# Editing a nanobody against an anti-sigma factor antagonist

The target was an anti-sigma factor antagonist from Fusobacteriia. Its binding site was a largely helical surface, with hydrophobic side chains set among polar residues and bordered by loops.

Target sequence: MKVSYSEDKKKKVTIVKIDGEVDVYTSISLKKELNKLLEDNKNRLLINLEKVSYMDSSGLGVLVAMLKKSRKEKGNLKITNLTESIRKIFELTRLNKFFEIFNTEAEGLKSFD

Starting nanobody, 122 residues: QVQLQESGGGLVQAGGSLRLSCAASGTLTNVIEMGWYRQAPGKERELVAGIINVDTPLYADSVKGRFTISRDNAKNTVYLQMNSLKPEDTAVYYCAVTILINPREQIPKAYWGQGTQVTVSS

The predicted pose of the binder on its target:
């Protein structure tokens, strides 16, 4: 699993692109990286899941925990580019009601402010 | 397969409390979420509270601070403690479990209980 970052300075949004599988082992690393962003006062997060080939409950748990933490710090965590399979998981669990989800990064960026 | 049995519903006055229980039996592998949903007449079923990855609770905004979800892993039982109940909490409450039946292909399935009526009078 690889994580890359970019920033939209105008909107103060950090774009986080995740590439690979998010499982019980890699989710530990993902949580650590996202926590570090929040510690650096980067609490407006756009998570691109386009290249996530696999996600289990540990990965979903990290996203929920970071959503709650980002909102507590007056930010938000939004999601883009869900694959069809992961979208079905969000729909069945109603996580699609807790996250703002967009088809593209551009749409997700637009939604901030 | 998974079987769910709810209990604890009933009639209560506004401001009162109820505790819902859901006992799960059967094959509980690759569990994504266990939780409580509700449906009022003419409304869509909505998530009230869920536990993601056995330890991460999530609440609808309408119940935050009033409801508490918990799980007893030894009994495979999920509880919903409902305090400060309001008439708008009146609904059928369903227990549900979502699992990955094929983790490699990311195929989820949800199992539902029969529901328990909660009625909050003003």
């Amino acid at each position: 699993m690889k994580v890359s970052y970019s920033e939209d300075k105008k909107k103060k949004v950090t774009i986080v692109k995740i590439d690979g599988e998010v499982d019980v082992y890699t989710s530990i690393s993902l949580k650590k990286e996202l926590n570090k962003l929040l510690e650096d006062n980067k609490n407006r997060l756009l998570i691109n899941l386009e290249k996530v080939s696999y996600m289990d409950s540990s990965g979903l748990g990290v996203l929920v925990a970071m959503l709650k933490k980002s909102r507590k710090e007056k930010g938000n965590l939004k999601i883009t580019n869900l694959t069809e399979s992961i979208r079905k998981i969000f729909e069945l669990t109603r996580l699609n009601k807790f996250f703002e989800i967009f088809n593209t990064e551009a749409e997700g960026l637009k939604s901030f402010d | 397969q998974v079987q769910l049995q709810e209990s604890g519903g009933g009639l209560v006055q506004a401001g009162g409390s109820l505790r819902l229980s859901c006992a799960a039996s059967g094959t509980l592998t690759n569990v994504i979420e266990m939780g409580w949903y509700r449906q009022a007449p003419g409304k869509e079923r909505e998530l009230v509270a869920g536990i993601i990855n056995v330890d991460t609770p999530l609440y609808a905004d309408s119940v935050k601070g009033r409801f508490t979800i918990s799980r007893d892993n030894a009994k495979n039982t999920v509880y919903l403690q409902m305090n400060s109940l309001k008439p708008e909490d009146t609904a059928v409450y369903y227990c549900a479990v979502t699992i990955l039946i094929n983790p490699r292909e990311q195929i989820p399935k949800a199992y539902w209980g029969q529901g328990t009526q909660v009625t909050v009078s003003s």

Nothing was measured at the bench; all structures and effects on binding were computed. Numbering is sequential along each chain and follows no antibody scheme. Target residues are labelled as such, and all others belong to the binder.

The starting design, which served as the first lead, met the target with all three CDR loops and with framework residues Tyr37 and Leu47.

## Proline for Ile32, glutamine for Asn53

With proline in place of Ile32 and glutamine in place of Asn53, the predicted verdict was a large impairment of binding. In CDR1, Ile32 had rested on target Ile89, while Asn53 in CDR2 had hydrogen-bonded to target Ser57. The variant found no reliable binding orientation. Proline may have distorted its loop, or the longer amide may have overshot the serine.

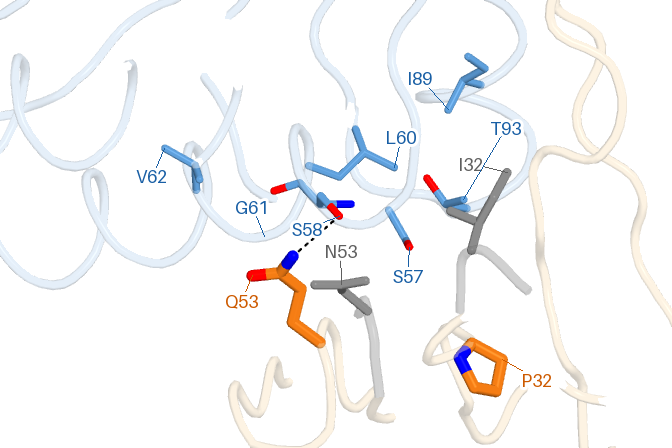
Proline and glutamine (orange) in place of Ile32 and Asn53 (gray), with target residues including Ser57, Ser58 and Ile89 (blue). Dashes in these pictures mark polar contacts in a single prediction; the discussion ignores those that don't recur across predictions.

## Tyrosine for Glu33

As for tyrosine in place of Glu33, this design was predicted to bind far more loosely than the current lead. Either side chain reached from CDR1 to target Thr93. Nearby packing shifted: Ile32 gained target Ser57 and Ile52 gained target Val64, while Leu47 lost target Arg94. These small exchanges did not explain so large a drop.

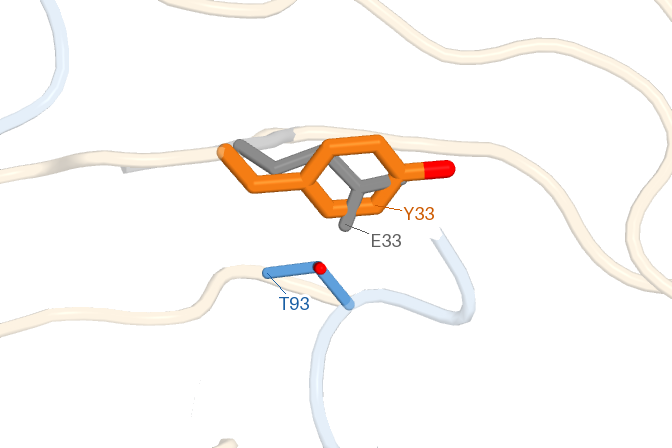
Tyrosine in place of Glu33, beside target Thr93.

## Aspartate for Ile52, phenylalanine for Leu58, glycine for Gln106

When aspartate was put in place of Ile52, phenylalanine in place of Leu58 and glycine in place of Gln106, predicted affinity fell steeply. In CDR2, Ile52 had touched target Leu60 and Leu95, and Leu58 had touched target Phe98. In CDR3, Gln106 had lain against target Tyr54, Ser85 and Ile89, hydrogen-bonding to the backbone of target Met55. No trustworthy complex emerged. A charge among leucines, a bulkier ring and a deleted side chain were all plausible causes.

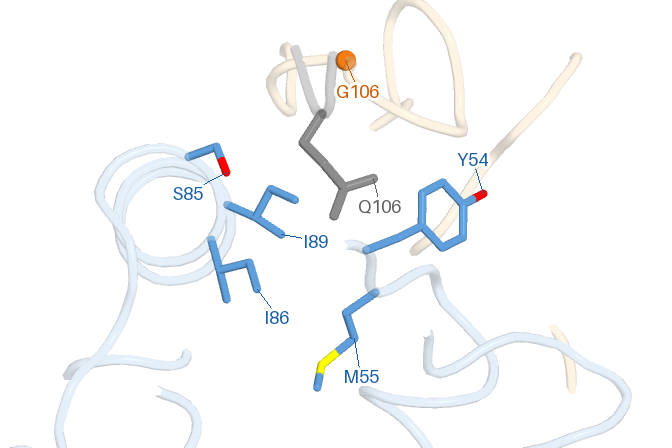
Glycine in place of Gln106, laid onto the earlier design's pose near target Tyr54, Met55 and Ile89.

## Serine for Tyr59

The mutant with serine in place of Tyr59 was expected to bind about as well as the current lead. Both side chains only grazed target Phe98, suggesting that this CDR2 ring contributed little. Ile52 picked up target Gly61 and Leu58 picked up target Val64, without evident benefit. The edit was not kept.

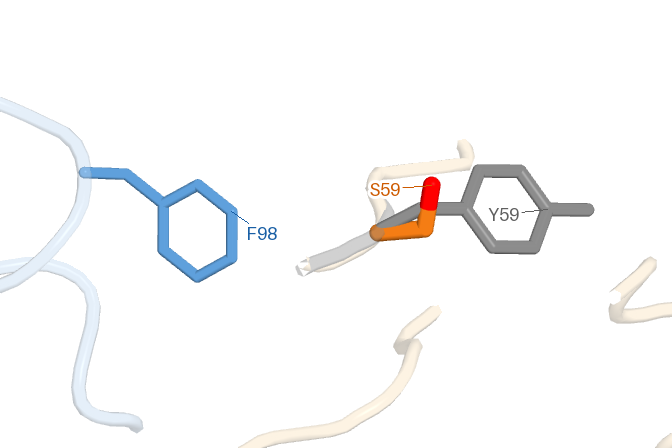
Serine in place of Tyr59, near target Phe98.

## Aspartate for Pro57, arginine for Tyr59, aspartate for Thr98

In terms of predicted binding, aspartate in place of Pro57, arginine in place of Tyr59 and aspartate in place of Thr98 made the binder inferior to the current lead. Asp57 kept the backbone hydrogen bond to target Lys68 and added a salt bridge, while Arg59 stayed peripheral. In CDR3, residue 98 shifted from target Thr93 to Leu92, and elsewhere Asn53 lost its bond to target Ser57. That loss, or the cost of setting a carboxylate against leucine, may have outweighed the salt bridge.

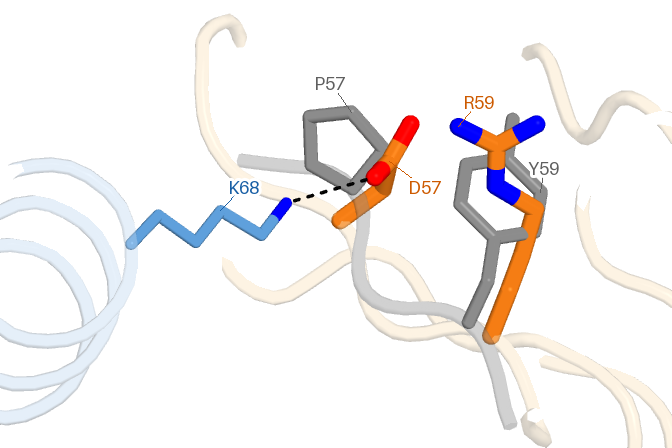
Aspartate in place of Pro57 and arginine in place of Tyr59, with target Lys68.

## Lysine for Ile52, glycine for Pro103, serine for Arg104

Lysine in place of Ile52, glycine in place of Pro103 and serine in place of Arg104 appeared to impair modelled binding severely. The binder could no longer be placed with confidence. Pro103 had only brushed target Tyr54 and Arg104 had no steady partner, so suspicion fell on the new charge near target Leu60 and Leu95. A more flexible CDR3 could also have contributed.

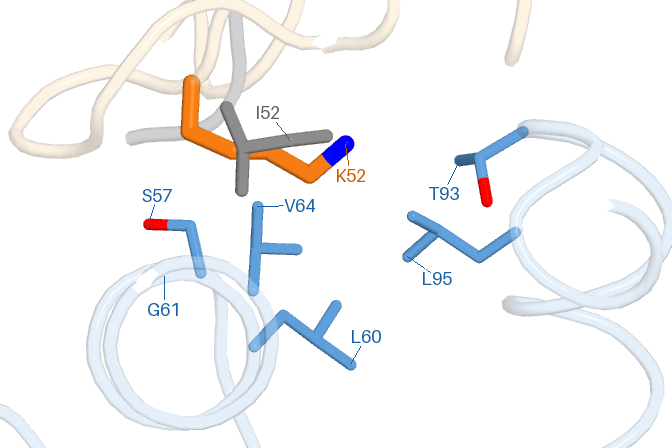
Lysine in place of Ile52, laid onto the earlier design's pose near target Leu60, Val64 and Leu95.

## Proline for Leu100

With proline in place of Leu100, the computed verdict was much weaker binding. Leucine had leaned on target Ile89, whereas proline made no lasting contact. Besides removing a hydrophobic pairing, proline removed a backbone NH and may have bent CDR3 unfavorably.

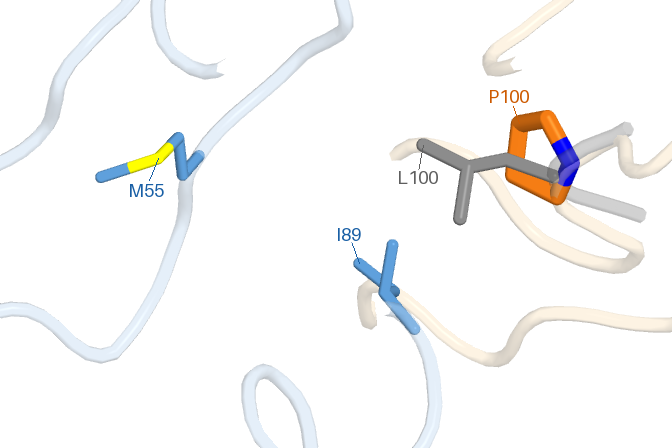
Proline in place of Leu100, with target Met55 and Ile89.

## Lysine for Leu58, isoleucine for Pro103, histidine for Gln106

As for lysine in place of Leu58, isoleucine in place of Pro103 and histidine in place of Gln106, the prediction was far looser binding. There was no dependable complex to inspect. Lysine probably suited target Phe98 less well than leucine had, and a rigid imidazole might have missed glutamine's bond to target Met55. Neither effect could be separated from the loss of the loop's proline.

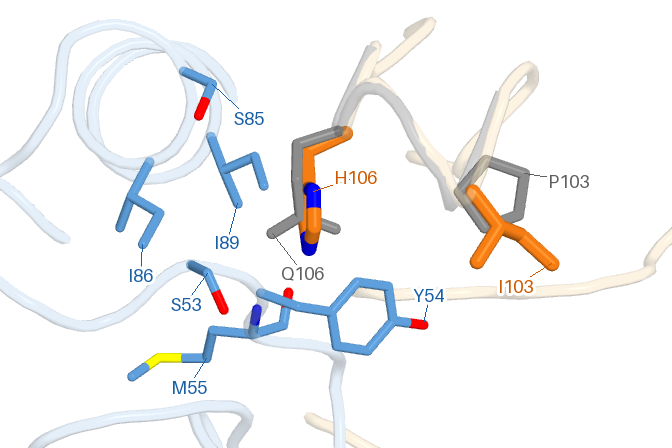
Histidine in place of Gln106 and isoleucine in place of Pro103, laid onto the earlier design's pose near target Tyr54 and Met55.

## Methionine for Thr98, lysine for Glu105, leucine for Gln106

When methionine was put in place of Thr98, lysine in place of Glu105 and leucine in place of Gln106, predicted affinity roughly held. Leu106 kept glutamine's packing partners but could not hydrogen-bond to target Met55, and residue 105 still only skimmed target Ser85. Met98 and Ala110 both gained target Leu92, perhaps offsetting the missing bond and the contacts lost by Ile52 and Pro108. The current lead stayed.

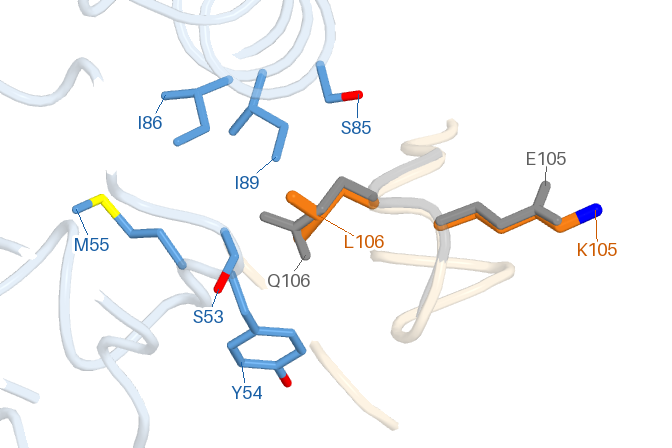
Leucine in place of Gln106 and lysine in place of Glu105, with target Tyr54, Met55 and Ser85.

## Arginine for Pro57, threonine for Pro103, isoleucine for Gln106

The mutant with arginine in place of Pro57, threonine in place of Pro103 and isoleucine in place of Gln106 was expected to bind far less avidly than the current lead. Arg57 retained the backbone bond to target Lys68, and Thr103 remained marginal. Ile106 lost the bond to target Met55 and traded target Ile89 for Ile86. Ile32, Leu47 and Asn53 also lost contacts, suggesting a disturbance across the interface.

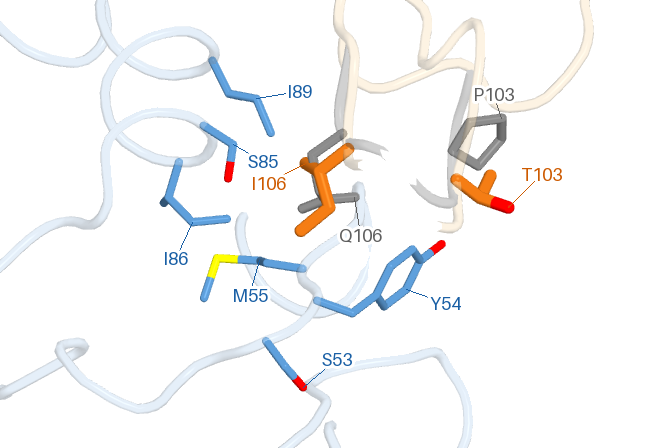
Isoleucine in place of Gln106 and threonine in place of Pro103, with target Tyr54, Met55 and Ile86.

## Proline for Glu33, tyrosine for Glu105

In terms of modelled binding, proline in place of Glu33 and tyrosine in place of Glu105 left the binder inferior to the current lead. Pro33 still met target Thr93, but Tyr105 found no stable partner. Asn53 let go of target Ser57 and Ser58, and Leu47 of target Arg94. New contacts, including a backbone hydrogen bond from Arg45 to target Arg94, apparently did not compensate.

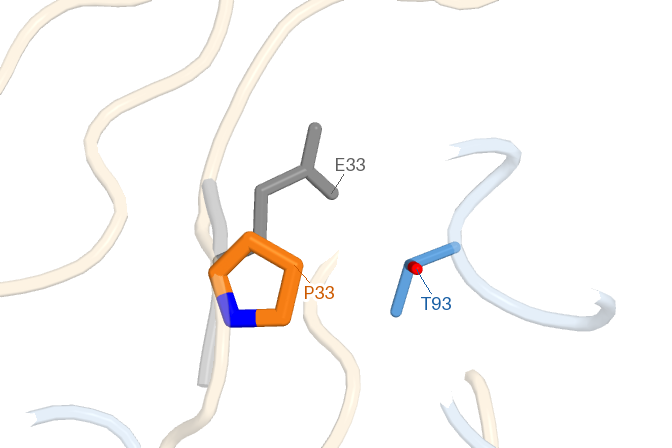
Proline in place of Glu33, beside target Thr93.

## Leucine for Arg104

Leucine in place of Arg104 appeared to impair predicted binding. Neither residue at this CDR3 position engaged the target consistently, so the contacts offered no explanation.

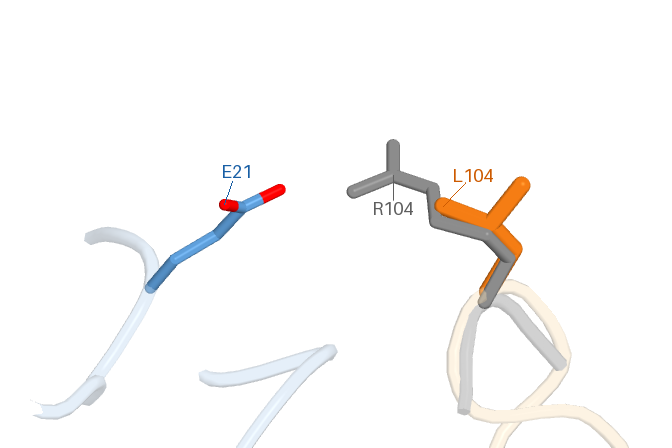
Leucine in place of Arg104, with target Glu21.

## Leucine for Gln106

With leucine in place of Gln106 as the sole edit, the predicted verdict was a large impairment. No convincing binding orientation remained. Leucine lacked the amide that had bonded to target Met55, a likely cost. Since the same edit had been tolerated alongside Met98 and Lys105, one or both of those presumably made up for it.

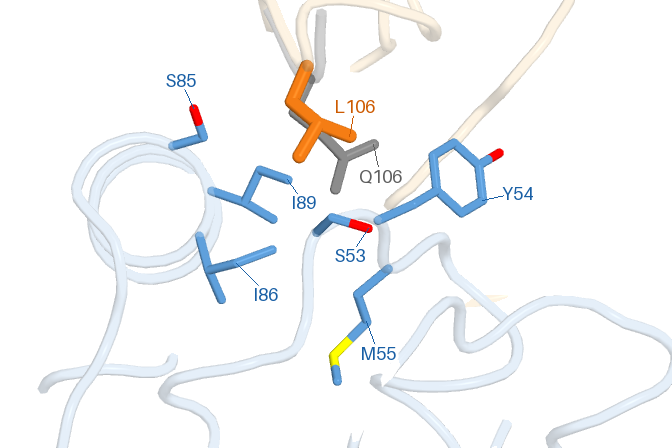
Leucine in place of Gln106, with target Tyr54, Met55 and Ile89.

## Phenylalanine for Glu33, valine for Ala110

As for phenylalanine in place of Glu33 and valine in place of Ala110, this design was predicted to bind more tightly, and it became the current lead. Phe33 kept target Thr93 and reached target Leu95. In CDR3, Val110 settled against target Leu92, which alanine had scarcely reached. Ile32 gained target Asp56, Ser57 and Leu60, although Ile52 lost target Leu95 and Asn53 lost target Ser58. Each edit brought nonpolar surface to a target leucine, so either or both could have helped.

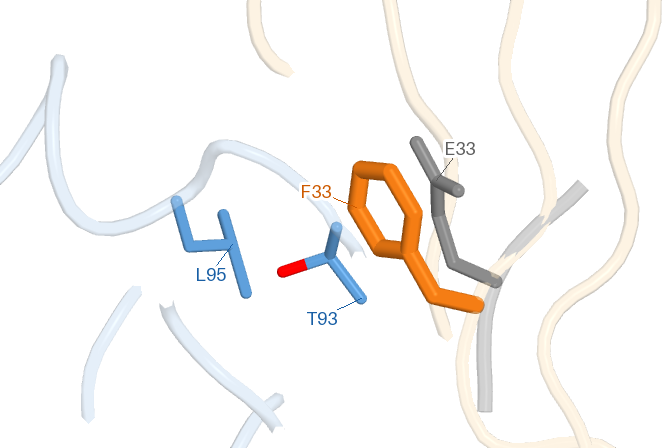
Phenylalanine in place of Glu33, with target Thr93 and Leu95.

## Valine for Leu58, tyrosine for Gln106, methionine for Pro108

When valine was put in place of Leu58, tyrosine in place of Gln106 and methionine in place of Pro108, computed affinity fell sharply. Val58 and Met108 kept their predecessors' partners, and Tyr106 even preserved a hydrogen bond to target Met55. However, Ile32 lost its newly gained contacts, and binder Lys64 came close to the like charge of target Arg71. The larger CDR3 side chains may have shifted the whole binder.

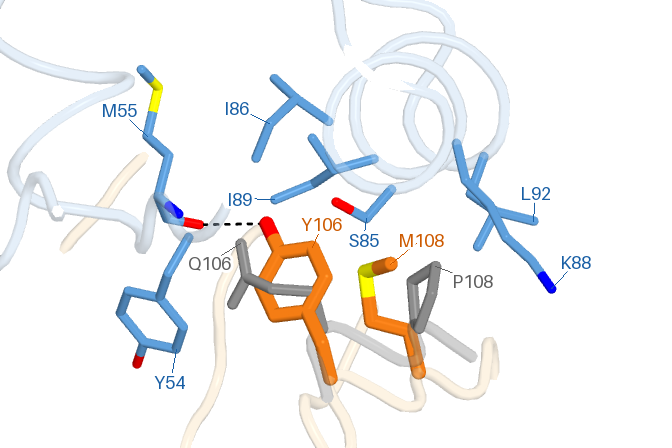
Tyrosine in place of Gln106 and methionine in place of Pro108, with target Tyr54, Met55, Lys88 and Leu92.

## Threonine for Pro57

The mutant with threonine in place of Pro57 was expected to bind more avidly, and it took over as the current lead. The backbone bond to target Lys68 persisted, and no new contact explained the gain. Threonine may have let CDR2 sit more comfortably. Aspartate and arginine had been tried here only alongside other edits, so they allowed no clean comparison.

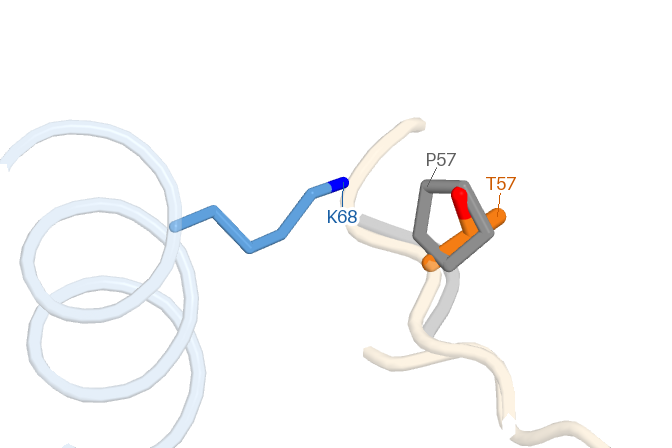
Threonine in place of Pro57, beside target Lys68.

## Tyrosine for Phe33, isoleucine for Leu58, leucine for Pro108

In terms of predicted binding, tyrosine in place of Phe33, isoleucine in place of Leu58 and leucine in place of Pro108 made the binder far inferior to the current lead. Its position on the target became uncertain. Phe33 and Leu58 had shared target Leu95, where an added hydroxyl or altered branching might have fitted poorly. Pro108 had sat against target Lys88, Ile89 and Leu92, and may also have braced CDR3.

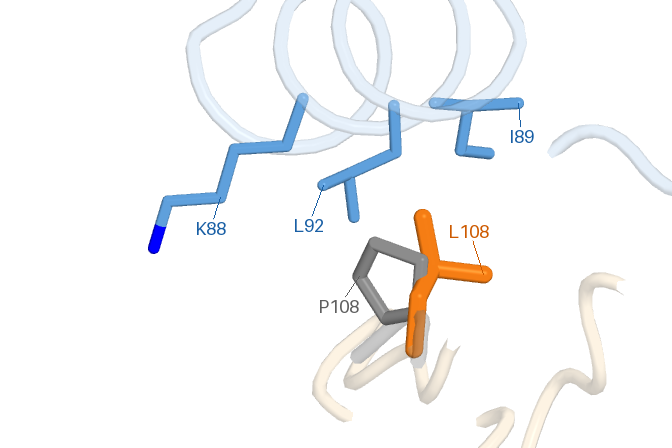
Leucine in place of Pro108, with target Lys88, Ile89 and Leu92.

## Tyrosine for Phe33, valine for Thr56, histidine for Thr57

Tyrosine in place of Phe33, valine in place of Thr56 and histidine in place of Thr57 appeared to impair computed binding greatly. In CDR2, Val56 retained target Gly61 and Val64, and His57 kept the backbone bond to target Lys68. Tyr33 ceded target Leu95 to Ile52, and Asn53 lost its hydrogen bonding to target Ser57. Tyrosine's hydroxyl was the chief suspect, since every design bearing Tyr33 had fared badly, though histidine could have contributed.

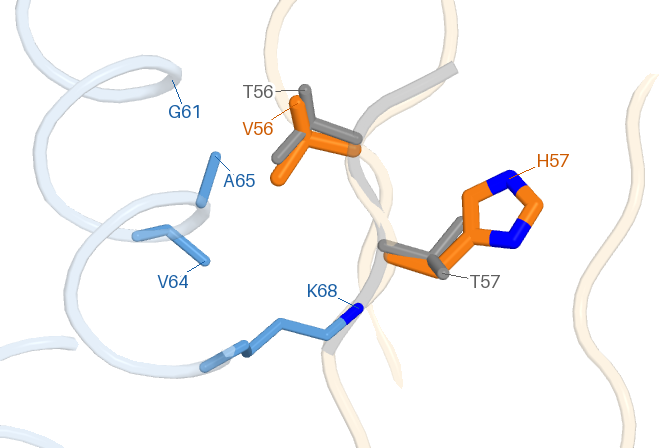
Valine in place of Thr56 and histidine in place of Thr57, with target Gly61, Val64 and Lys68.

## Leucine for Ile32, valine for Thr56, glutamine for Arg104

With leucine in place of Ile32, valine in place of Thr56 and glutamine in place of Arg104, the predicted verdict was improved binding, and all three edits were kept. Leu32 held target Leu60 and Ile89 while exchanging target Ser57 for Asp56. Val56 offered target Gly61 and Val64 a methyl instead of a hydroxyl, and Gln104 remained unengaged. Gln106 gained target Ser85, Ile86 and Ile89, whereas Leu100 lost target Ile89 and Asn53 lost part of its hold on target Ser57. A better nonpolar fit was plausible, but no edit was isolated.

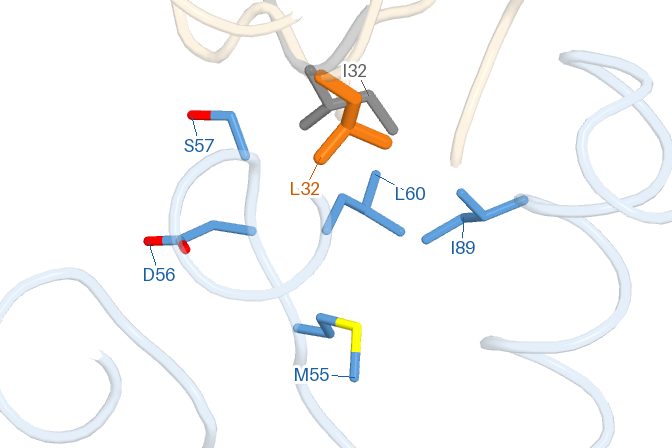
Leucine in place of Ile32, with target Asp56, Ser57, Leu60 and Ile89.

## The final design and what this target wants

That last design was the best overall, with far better predicted binding than the start. It carried Leu32, Phe33, Val56, Thr57, Gln104 and Val110, and its interface was modelled with confidence.

Final sequence: QVQLQESGGGLVQAGGSLRLSCAASGTLTNVLFMGWYRQAPGKERELVAGIINVDVTLYADSVKGRFTISRDNAKNTVYLQMNSLKPEDTAVYYCAVTILINPQEQIPKVYWGQGTQVTVSS

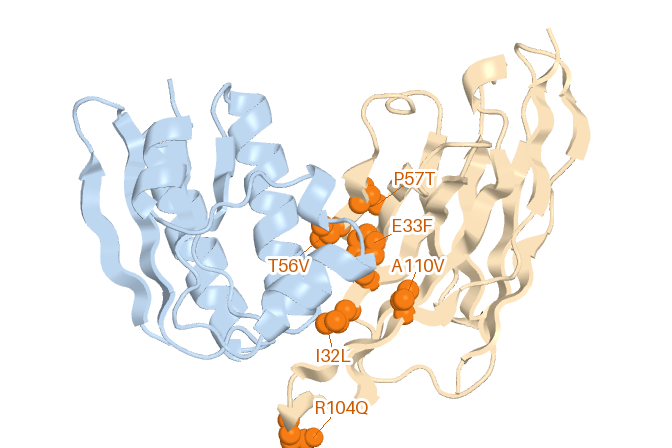
The whole final complex, with the target pale blue, the binder pale orange and side chains that differ from the start as orange spheres.

The predictions favored nonpolar side chains over the target's helices. In CDR1, that meant leucine at 32 against target Leu60 and Ile89, and phenylalanine at 33 against target Thr93 and Leu95. In CDR2, aliphatic Ile52, Val56 and Leu58 surrounded target Val64, with Leu58 and framework Leu47 covering target Phe98. In CDR3, Pro108 and Val110 covered target Leu92, and Leu100 met target Tyr54.

They also favored keeping the polar anchors: Gln106 to the backbone of target Met55, Tyr37 to the backbone of target Thr93, Asn53 to target Ser57, and the backbone of residue 57, preferably threonine, to target Lys68.

The clearest things to avoid, each predicted to weaken binding on its own, were tyrosine at 33, proline at 100, leucine at 104 and uncompensated leucine at 106. Charges at 52 or 58 and replacements for Pro108 also looked unfavorable, though that evidence came only from combined edits.